# Editing a minibinder against a DUF4411 family protein

The target, a DUF4411 family protein from Lactobacillaceae: MVFDINKGKYILDSNSFIAPSRSYYKLEIMPTYWEWLSNHRNDGLVIPKIVYDELINNDDELSRWVKKNLSAIVFRDYEQNPNFWSEYSKVMNYIQNSGYYKNPGIENWMQDTKADPKIIAIAKIYDLQIVTFEQSAGNLSKKNPIKREPKIPDVAAEFGVNCIDLFKLEEFLKMVI

The starting minibinder, 75 residues long: MSKKEREERFSEKRREERREFVRRLAEFAKETLRNGSSSDDREFVRFIIRFMRFLGELSDDVEDEIKEVEKALDQ

Co-folded model of the target and the binder:
Amino acid sequence: MVFDINKGKYILDSNSFIAPSRSYYKLEIMPTYWEWLSNHRNDGLVIPKIVYDELINNDDELSRWVKKNLSAIVFRDYEQNPNFWSEYSKVMNYIQNSGYYKNPGIENWMQDTKADPKIIAIAKIYDLQIVTFEQSAGNLSKKNPIKREPKIPDVAAEFGVNCIDLFKLEEFLKMVI
Amino acid sequence: MSKKEREERFSEKRREERREFVRRLAEFAKETLRNGSSSDDREFVRFIIRFMRFLGELSDDVEDEIKEVEKALDQ
Repeated sequence: MVFDINKGKYILDSNSFIAPSRSYYKLEIMPTYWEWLSNHRNDGLVIPKIVYDELINNDDELSRWVKKNLSAIVFRDYEQNPNFWSEYSKVMNYIQNSGYYKNPGIENWMQDTKADPKIIAIAKIYDLQIVTFEQSAGNLSKKNPIKREPKIPDVAAEFGVNCIDLFKLEEFLKMVI
Repeated sequence: MSKKEREERFSEKRREERREFVRRLAEFAKETLRNGSSSDDREFVRFIIRFMRFLGELSDDVEDEIKEVEKALDQ
């Protein structure tokens, strides 16, 4: 199977794998969830290289599952699209210059290893929904800028990108396990 | 391989990745200036220079890329 971004629908952040593996669907307790997820890996799921690399770095049970089940469908070449650099730079410009954020949160997102702004850029370019457990910080205000790192739902909304959580994804894919 | 040797290899790979990332930002900035010269385009490139400088504080091996964009902005 060759990965095809044009069939993509949902881009997942790292915590959409990590949180269930540590709590809701521990691999040793609920292997049927992970079998289900593997069987649906070609149903519009997009796992960008930056997320894949983060997941495999830990050399734990989840890392081994990810290598075995997802490596062939990783979206690796998004940086070859000039539109990625354009949208990524617009996201970063917004974070620094919108007036809603201040350090250290801004500098957290300015790390070249931070997946969040890249996920938003990719989702914008390819018309994907972001799958994340992150919660909005609430009302944004230029009077009281946020010192903490920006939250994906708040920034994605600025760029017209919709967010859902993993449980909503399971509903859309009609999970019965 | 020792723990120190693994950490040194990881650090070297990380610096190489950061340099490539900065190089791609620099290429994008220079292309923006070639395709347009509005005050908005120039201000956007000034932001990219500040961003590359932030990344350069994490690693000293990107100064040439930053200078290339600064030179292009001054033209």

The site is largely helical, and every target residue named here is numbered 79 or higher. From the binder's second helix, F21, R24, L25 and F28 gather around target W85, while R14 and R18 form salt bridges with target D112. The third helix lays F44, F47, F51 and F54 across a surface that includes target M92, N93 and M110.

Nothing here has been assayed; all structures and effects on binding are a model's predictions.

## F to Y at position 28

What does an added hydroxyl do here? Computed binding goes down sharply. Tyrosine keeps phenylalanine's contacts with target W85 and S86 and adds S89, while binder F44 loses target K90. These small changes do not explain so large a drop.

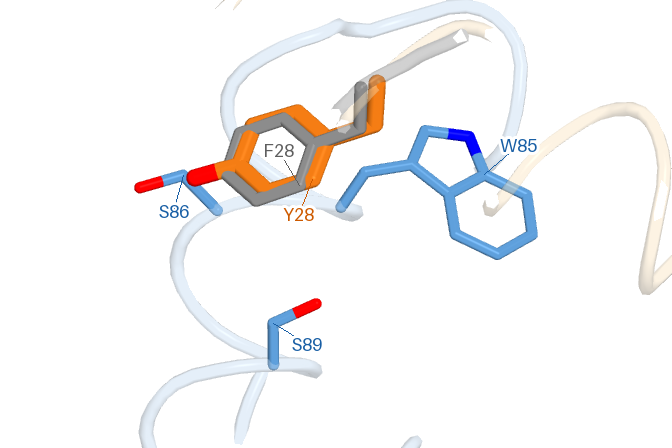
F to Y at position 28, with the old side chain gray, the new one orange and target W85, S86 and S89 blue. Each close-up shows one of several predicted models, with close polar atoms joined by dashes; the description keeps to bonds found in a majority of the models.

## F to I at position 44

How does a branched side chain compare with this ring? The mutant is a poorer predicted binder. Isoleucine still touches target K90 and N93 but loses S89, perhaps because its shape fits less well. Elsewhere, binder R24 trades its hydrogen bond to target E79 for a salt bridge.

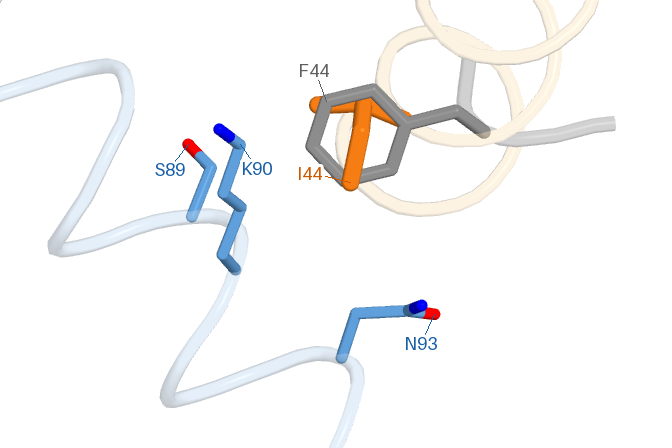
F to I at position 44, beside target S89, K90 and N93.

## R to Y at position 24

Can tyrosine stand in for arginine? The modelled interaction gets much weaker. R24 hydrogen-bonds to the backbone of target E79 and rests against W85, whereas the mutant cannot be placed reliably. A rigid ring may lack arginine's flexible reach.

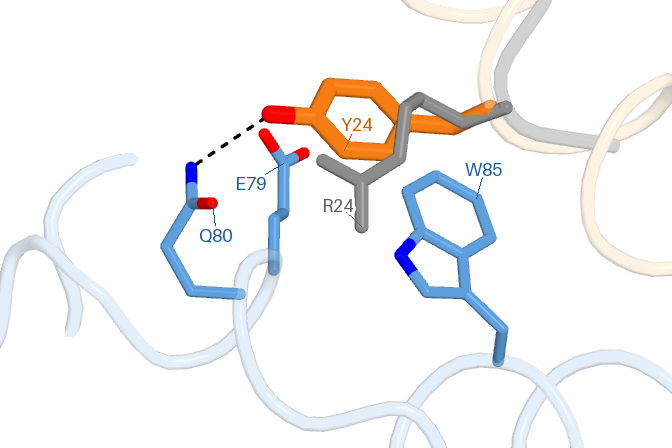
R to Y at position 24, near target E79, Q80 and W85.

## F to E at position 21

What happens when this ring becomes an acid? The mutant is expected to be a far weaker binder. F21 nestles among target W85, Y88, D112 and K118, and with glutamate no dependable pose emerges. Burying a negative charge near D112 is probably costly.

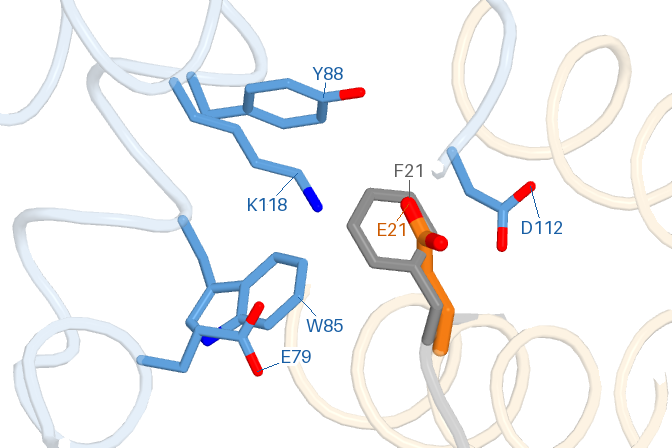
F to E at position 21, overlaid on the earlier pose with target W85, Y88, D112 and K118.

## F to V at position 51 and F to Y at position 54

What if these neighbouring rings change together? Computed binding falls steeply. F51 covers target Y88, M92 and M110, and F54 meets E107, M110 and Q111. The mutant's placement is uncertain. Valine may leave a hydrophobic gap, but neither edit is tested alone.

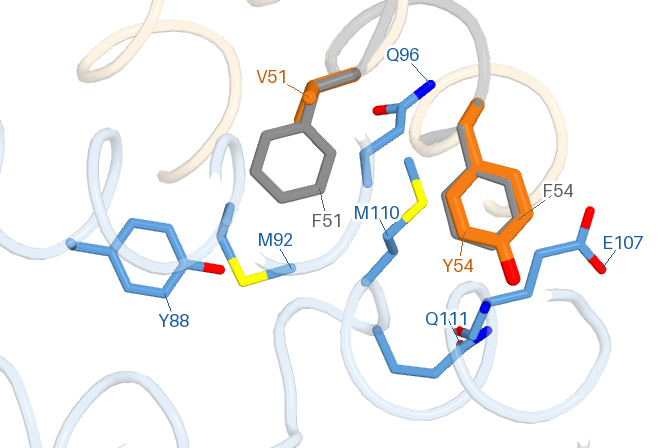
F to V at position 51 and F to Y at position 54, overlaid on the earlier pose with target Y88, M92, E107 and M110.

## R to W at position 24

Does a larger ring suit the spot beside target W85? This is a much poorer predicted binder. The model settles on no clear pose, so nothing shows tryptophan replacing arginine's hydrogen bond to target E79.

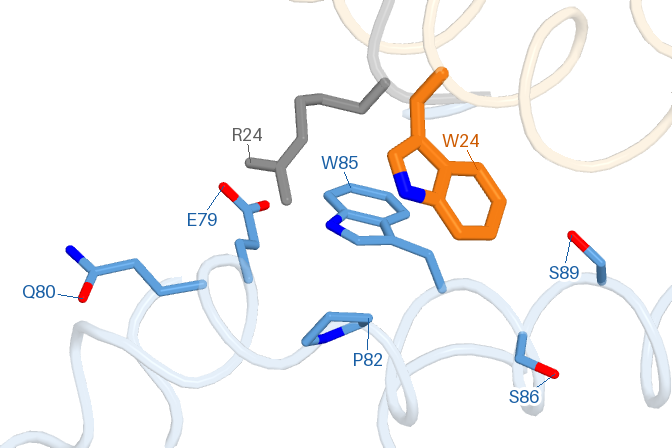
R to W at position 24, near target E79, P82 and W85.

## R to L at position 24

And a smaller hydrophobic side chain? The modelled interaction again gets far weaker, with no trustworthy pose. Leucine's side chain cannot hydrogen-bond, and like both rings it is uncharged, suggesting that arginine's polar tip matters.

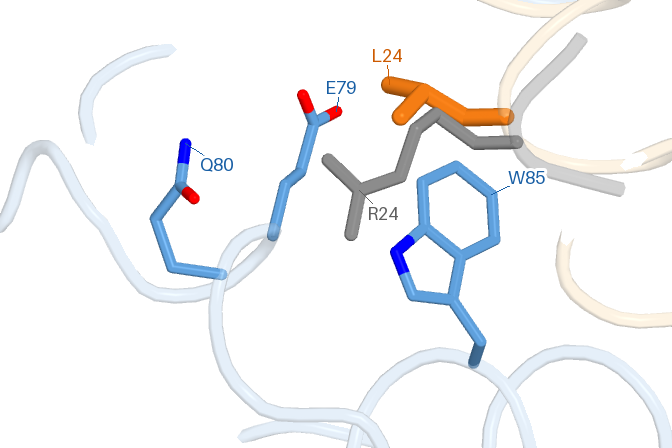
R to L at position 24, near target E79, Q80 and W85.

## F to L at position 28 and F to M at position 47

Can flexible hydrophobic side chains replace these rings? The mutant is expected to be a much weaker binder. F28 lies on target W85 and S86, and F47 on M92, N93 and Q96. The new contacts are unresolved, and this pair alone cannot show which edit is responsible.

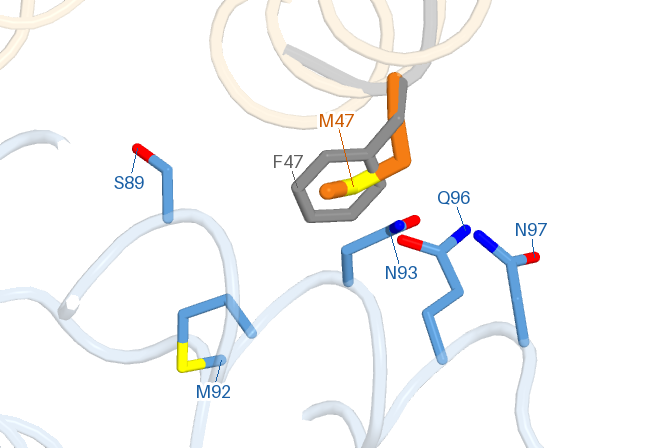
F to M at position 47, overlaid on the earlier pose with target M92, N93 and Q96.

## F to L at position 21

Is hydrophobic character enough here? Computed binding goes far down, and the pose becomes uncertain. Since leucine and glutamate both fare badly, the space between target W85, Y88, D112 and K118 probably calls for a broad, flat ring.

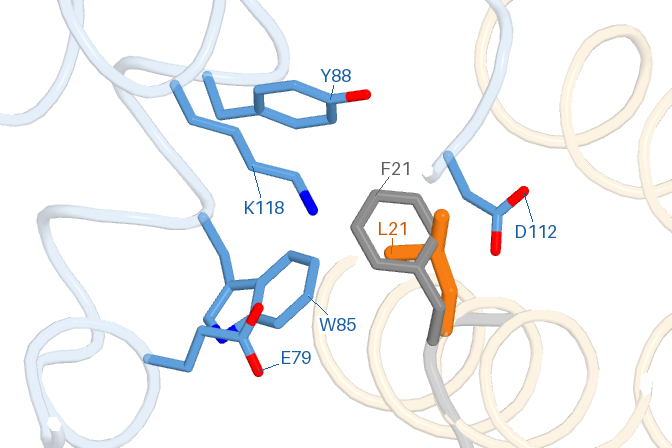
F to L at position 21, overlaid on the earlier pose with target W85, Y88, D112 and K118.

## F to L at position 28

What does this leucine do by itself? Computed binding is about unchanged, and the edit is not kept. Leucine holds target S86 but lets go of W85, and binder R14 loses target T113. Those contacts appear dispensable.

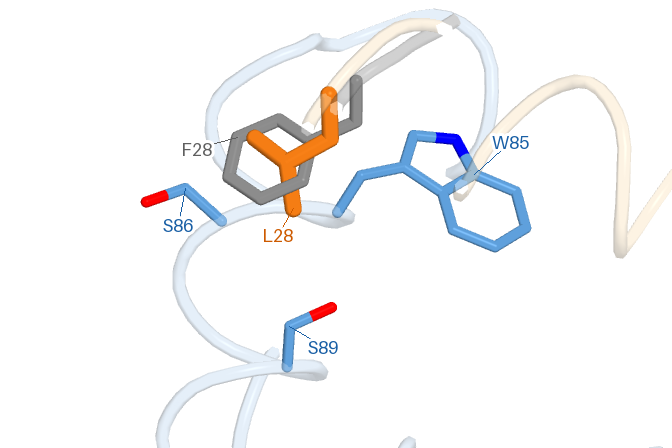
F to L at position 28, beside target W85, S86 and S89.

## F to M at position 47

And the methionine by itself? The mutant is a far poorer predicted binder, with no reliable placement. This edit is therefore enough to account for the double mutant's drop. In the starting pose, a ring may be needed to span target M92, N93 and Q96.

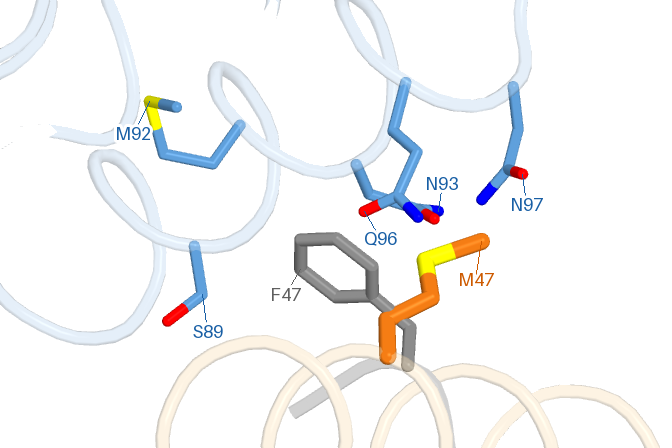
F to M at position 47, overlaid on the earlier pose with target M92, N93 and Q96.

## F to L at position 44

How does leucine fare at this position? The modelled interaction gets stronger, and this mutant replaces the starting design as the running best. Leucine touches target S89, K90 and N93 just as phenylalanine does, so the contacts do not explain the gain. Compared with isoleucine it retains S89, and it generally suits a helix well.

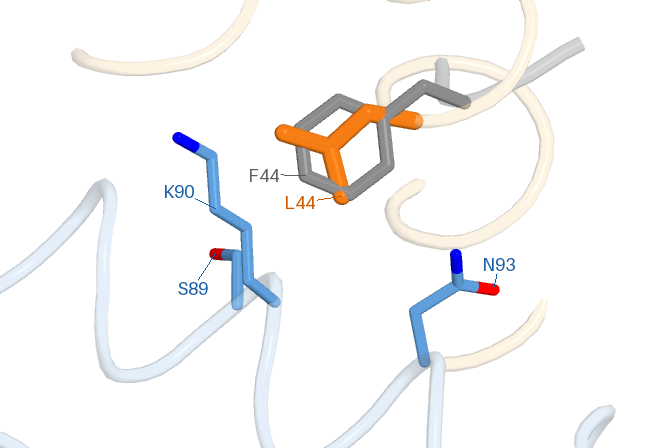
F to L at position 44, beside target S89, K90 and N93.

## F to D at position 51

What does a short acid do in this ring's place? Computed binding drops far below the running best, and no convincing pose remains. F51's partners, target Y88, M92 and M110, form a largely nonpolar patch that probably cannot repay stripping water from a charge.

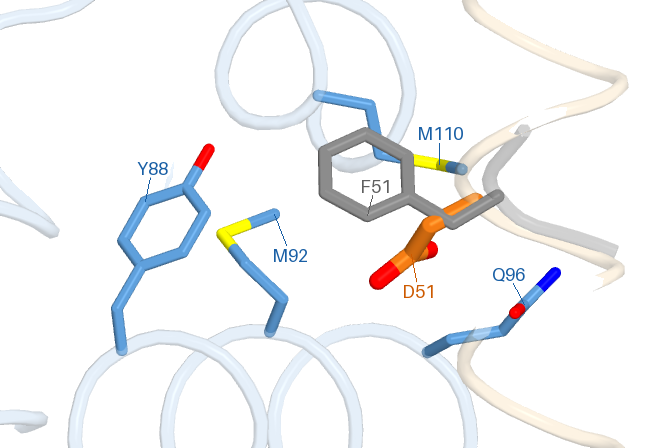
F to D at position 51, overlaid on the earlier pose with target Y88, M92 and M110.

## L to K at position 44 and R to Q at position 50

What if a positive charge moves along the third helix? The mutant is a better predicted binder, and both edits carry forward. K44 leaves leucine's partners to hydrogen-bond with target N83 and lean on S86. Where R50 only grazes target Q96 and N97, Q50 hydrogen-bonds with N93.

The whole pose shifts. Binder R24 takes over from R18 in pairing with target D112, though it nears the like-charged K118. Binder F28 gains target P82, and R14 loses T113. The new hydrogen bonds plausibly suit this polar surface, but neither edit can be credited alone.

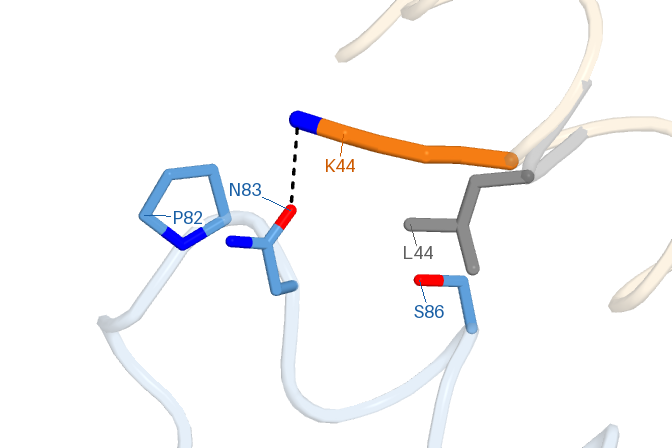
L to K at position 44, with the old binder overlaid on the new pose beside target P82, N83 and S86.

## R to T at position 18

What comes of shortening this arginine? Computed binding goes up, making this the running best. R18 now only brushes target M110, and threonine makes no lasting contact. The gain may be indirect, since target E107 acquires a salt bridge with binder R9, packing from F10 and a hydrogen bond from R14 to its backbone.

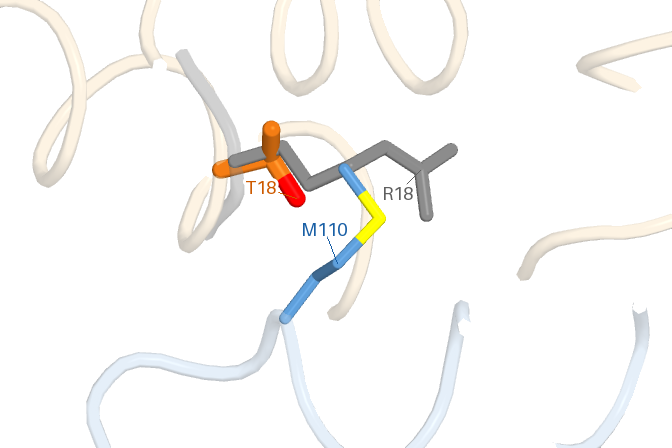
R to T at position 18, near target M110.

## R to G at position 24

Does this side chain matter in the shifted pose? The modelled interaction gets much weaker. Arginine's salt bridges with target E79 and D112 vanish, and glycine hardly reaches W85. The binder moves again, gaining contact between its F54 and target M110 but losing the new links to E107. The lost charge probably matters, and glycine may also loosen the helix.

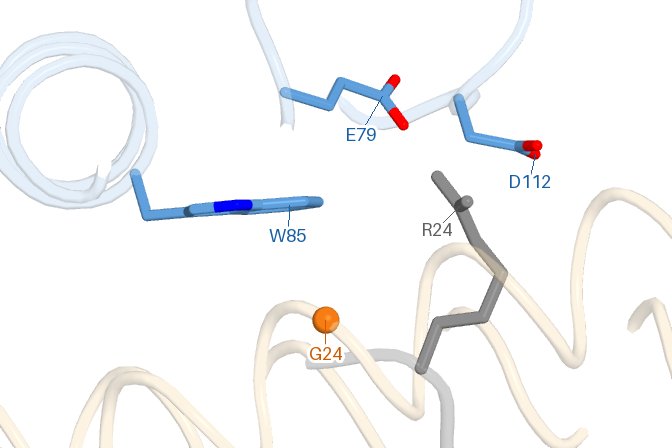
R to G at position 24, near target E79, W85 and D112.

## F to T at position 47

Can a small polar residue serve here? Predicted binding stays about level, so the running best keeps F47. Both residues touch target K90 and share a backbone hydrogen bond with N93, and threonine adds S89. The contrast with methionine may reflect the shifted pose, in which F47 no longer covers target M92 and Q96.

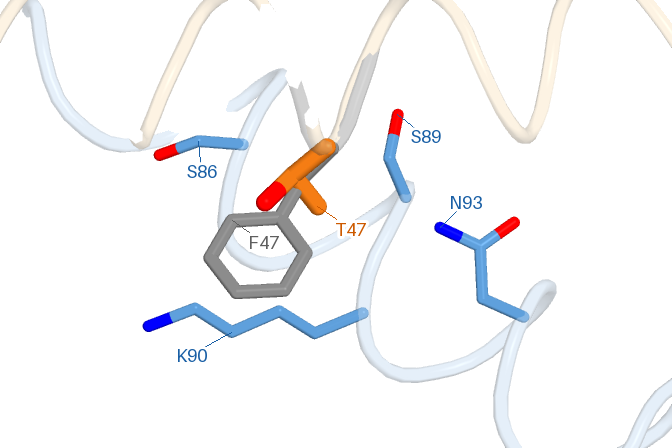
F to T at position 47, beside target S89, K90 and N93.

## F to Y at position 28, revisited

How does this hydroxyl fare on the current running best? The modelled interaction is about as strong as before, and the edit is not kept. F28 rests on target P82 and W85; tyrosine keeps W85 and hydrogen-bonds to the P82 backbone, as binder K44 now does too. Binder F21 gains target Q111, while I48 loses S86. The shifted pose seems to accommodate a hydroxyl that the starting pose does not.

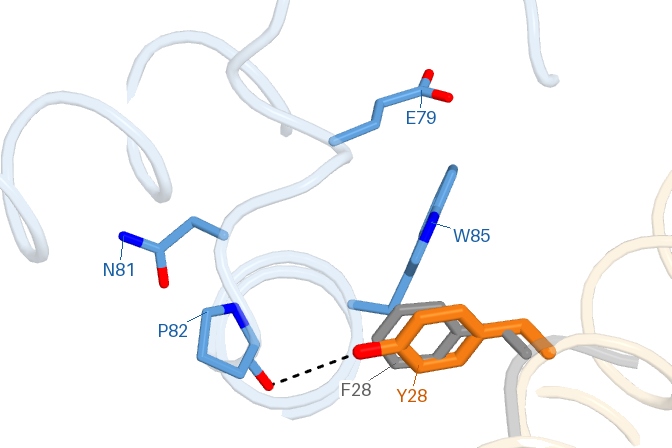
F to Y at position 28, beside target N81, P82 and W85.

## The resulting design

The best design overall: MSKKEREERFSEKRREETREFVRRLAEFAKETLRNGSSSDDREKVRFIIQFMRFLGELSDDVEDEIKEVEKALDQ

It carries R to T at position 18, F to K at position 44 (by way of leucine) and R to Q at position 50. It is expected to be a far stronger binder than the start, and its interface is modelled with confidence.

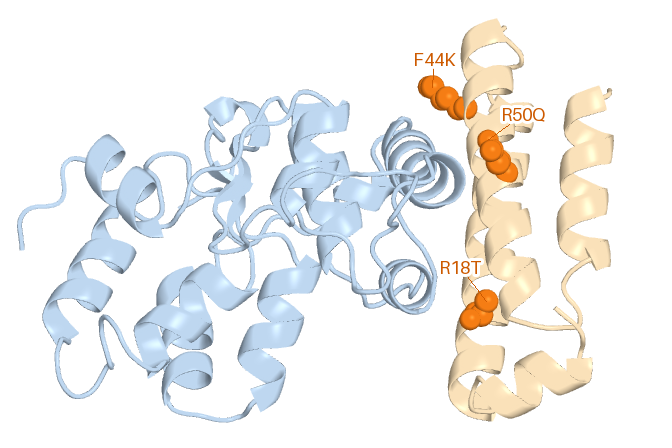
The final complex, with the target pale blue, the binder pale orange and the side chains that differ from the start as orange spheres.

## What this target wants from a binder

The predictions favor an aromatic core, with binder F21 against target W85 and Y88, and F51 against Y88, M92 and M110. Beside it they favor arginine at position 24, pairing with target E79 and D112.

Around that core, they favor hydrogen-bonding side chains, with K44 and Q50 together reaching target N83 and N93. Threonine is preferred to arginine at position 18, where it accompanies new contacts with target E107. Positions 28 and 47 depend on the pose: tyrosine at 28 and methionine at 47 are costly in the starting one, while tyrosine at 28 and threonine at 47 are tolerated after the shift.

The predictions argue against acids at positions 21 and 51, against trading the ring at 21 for leucine, and against replacing R24 with a ring, leucine or glycine.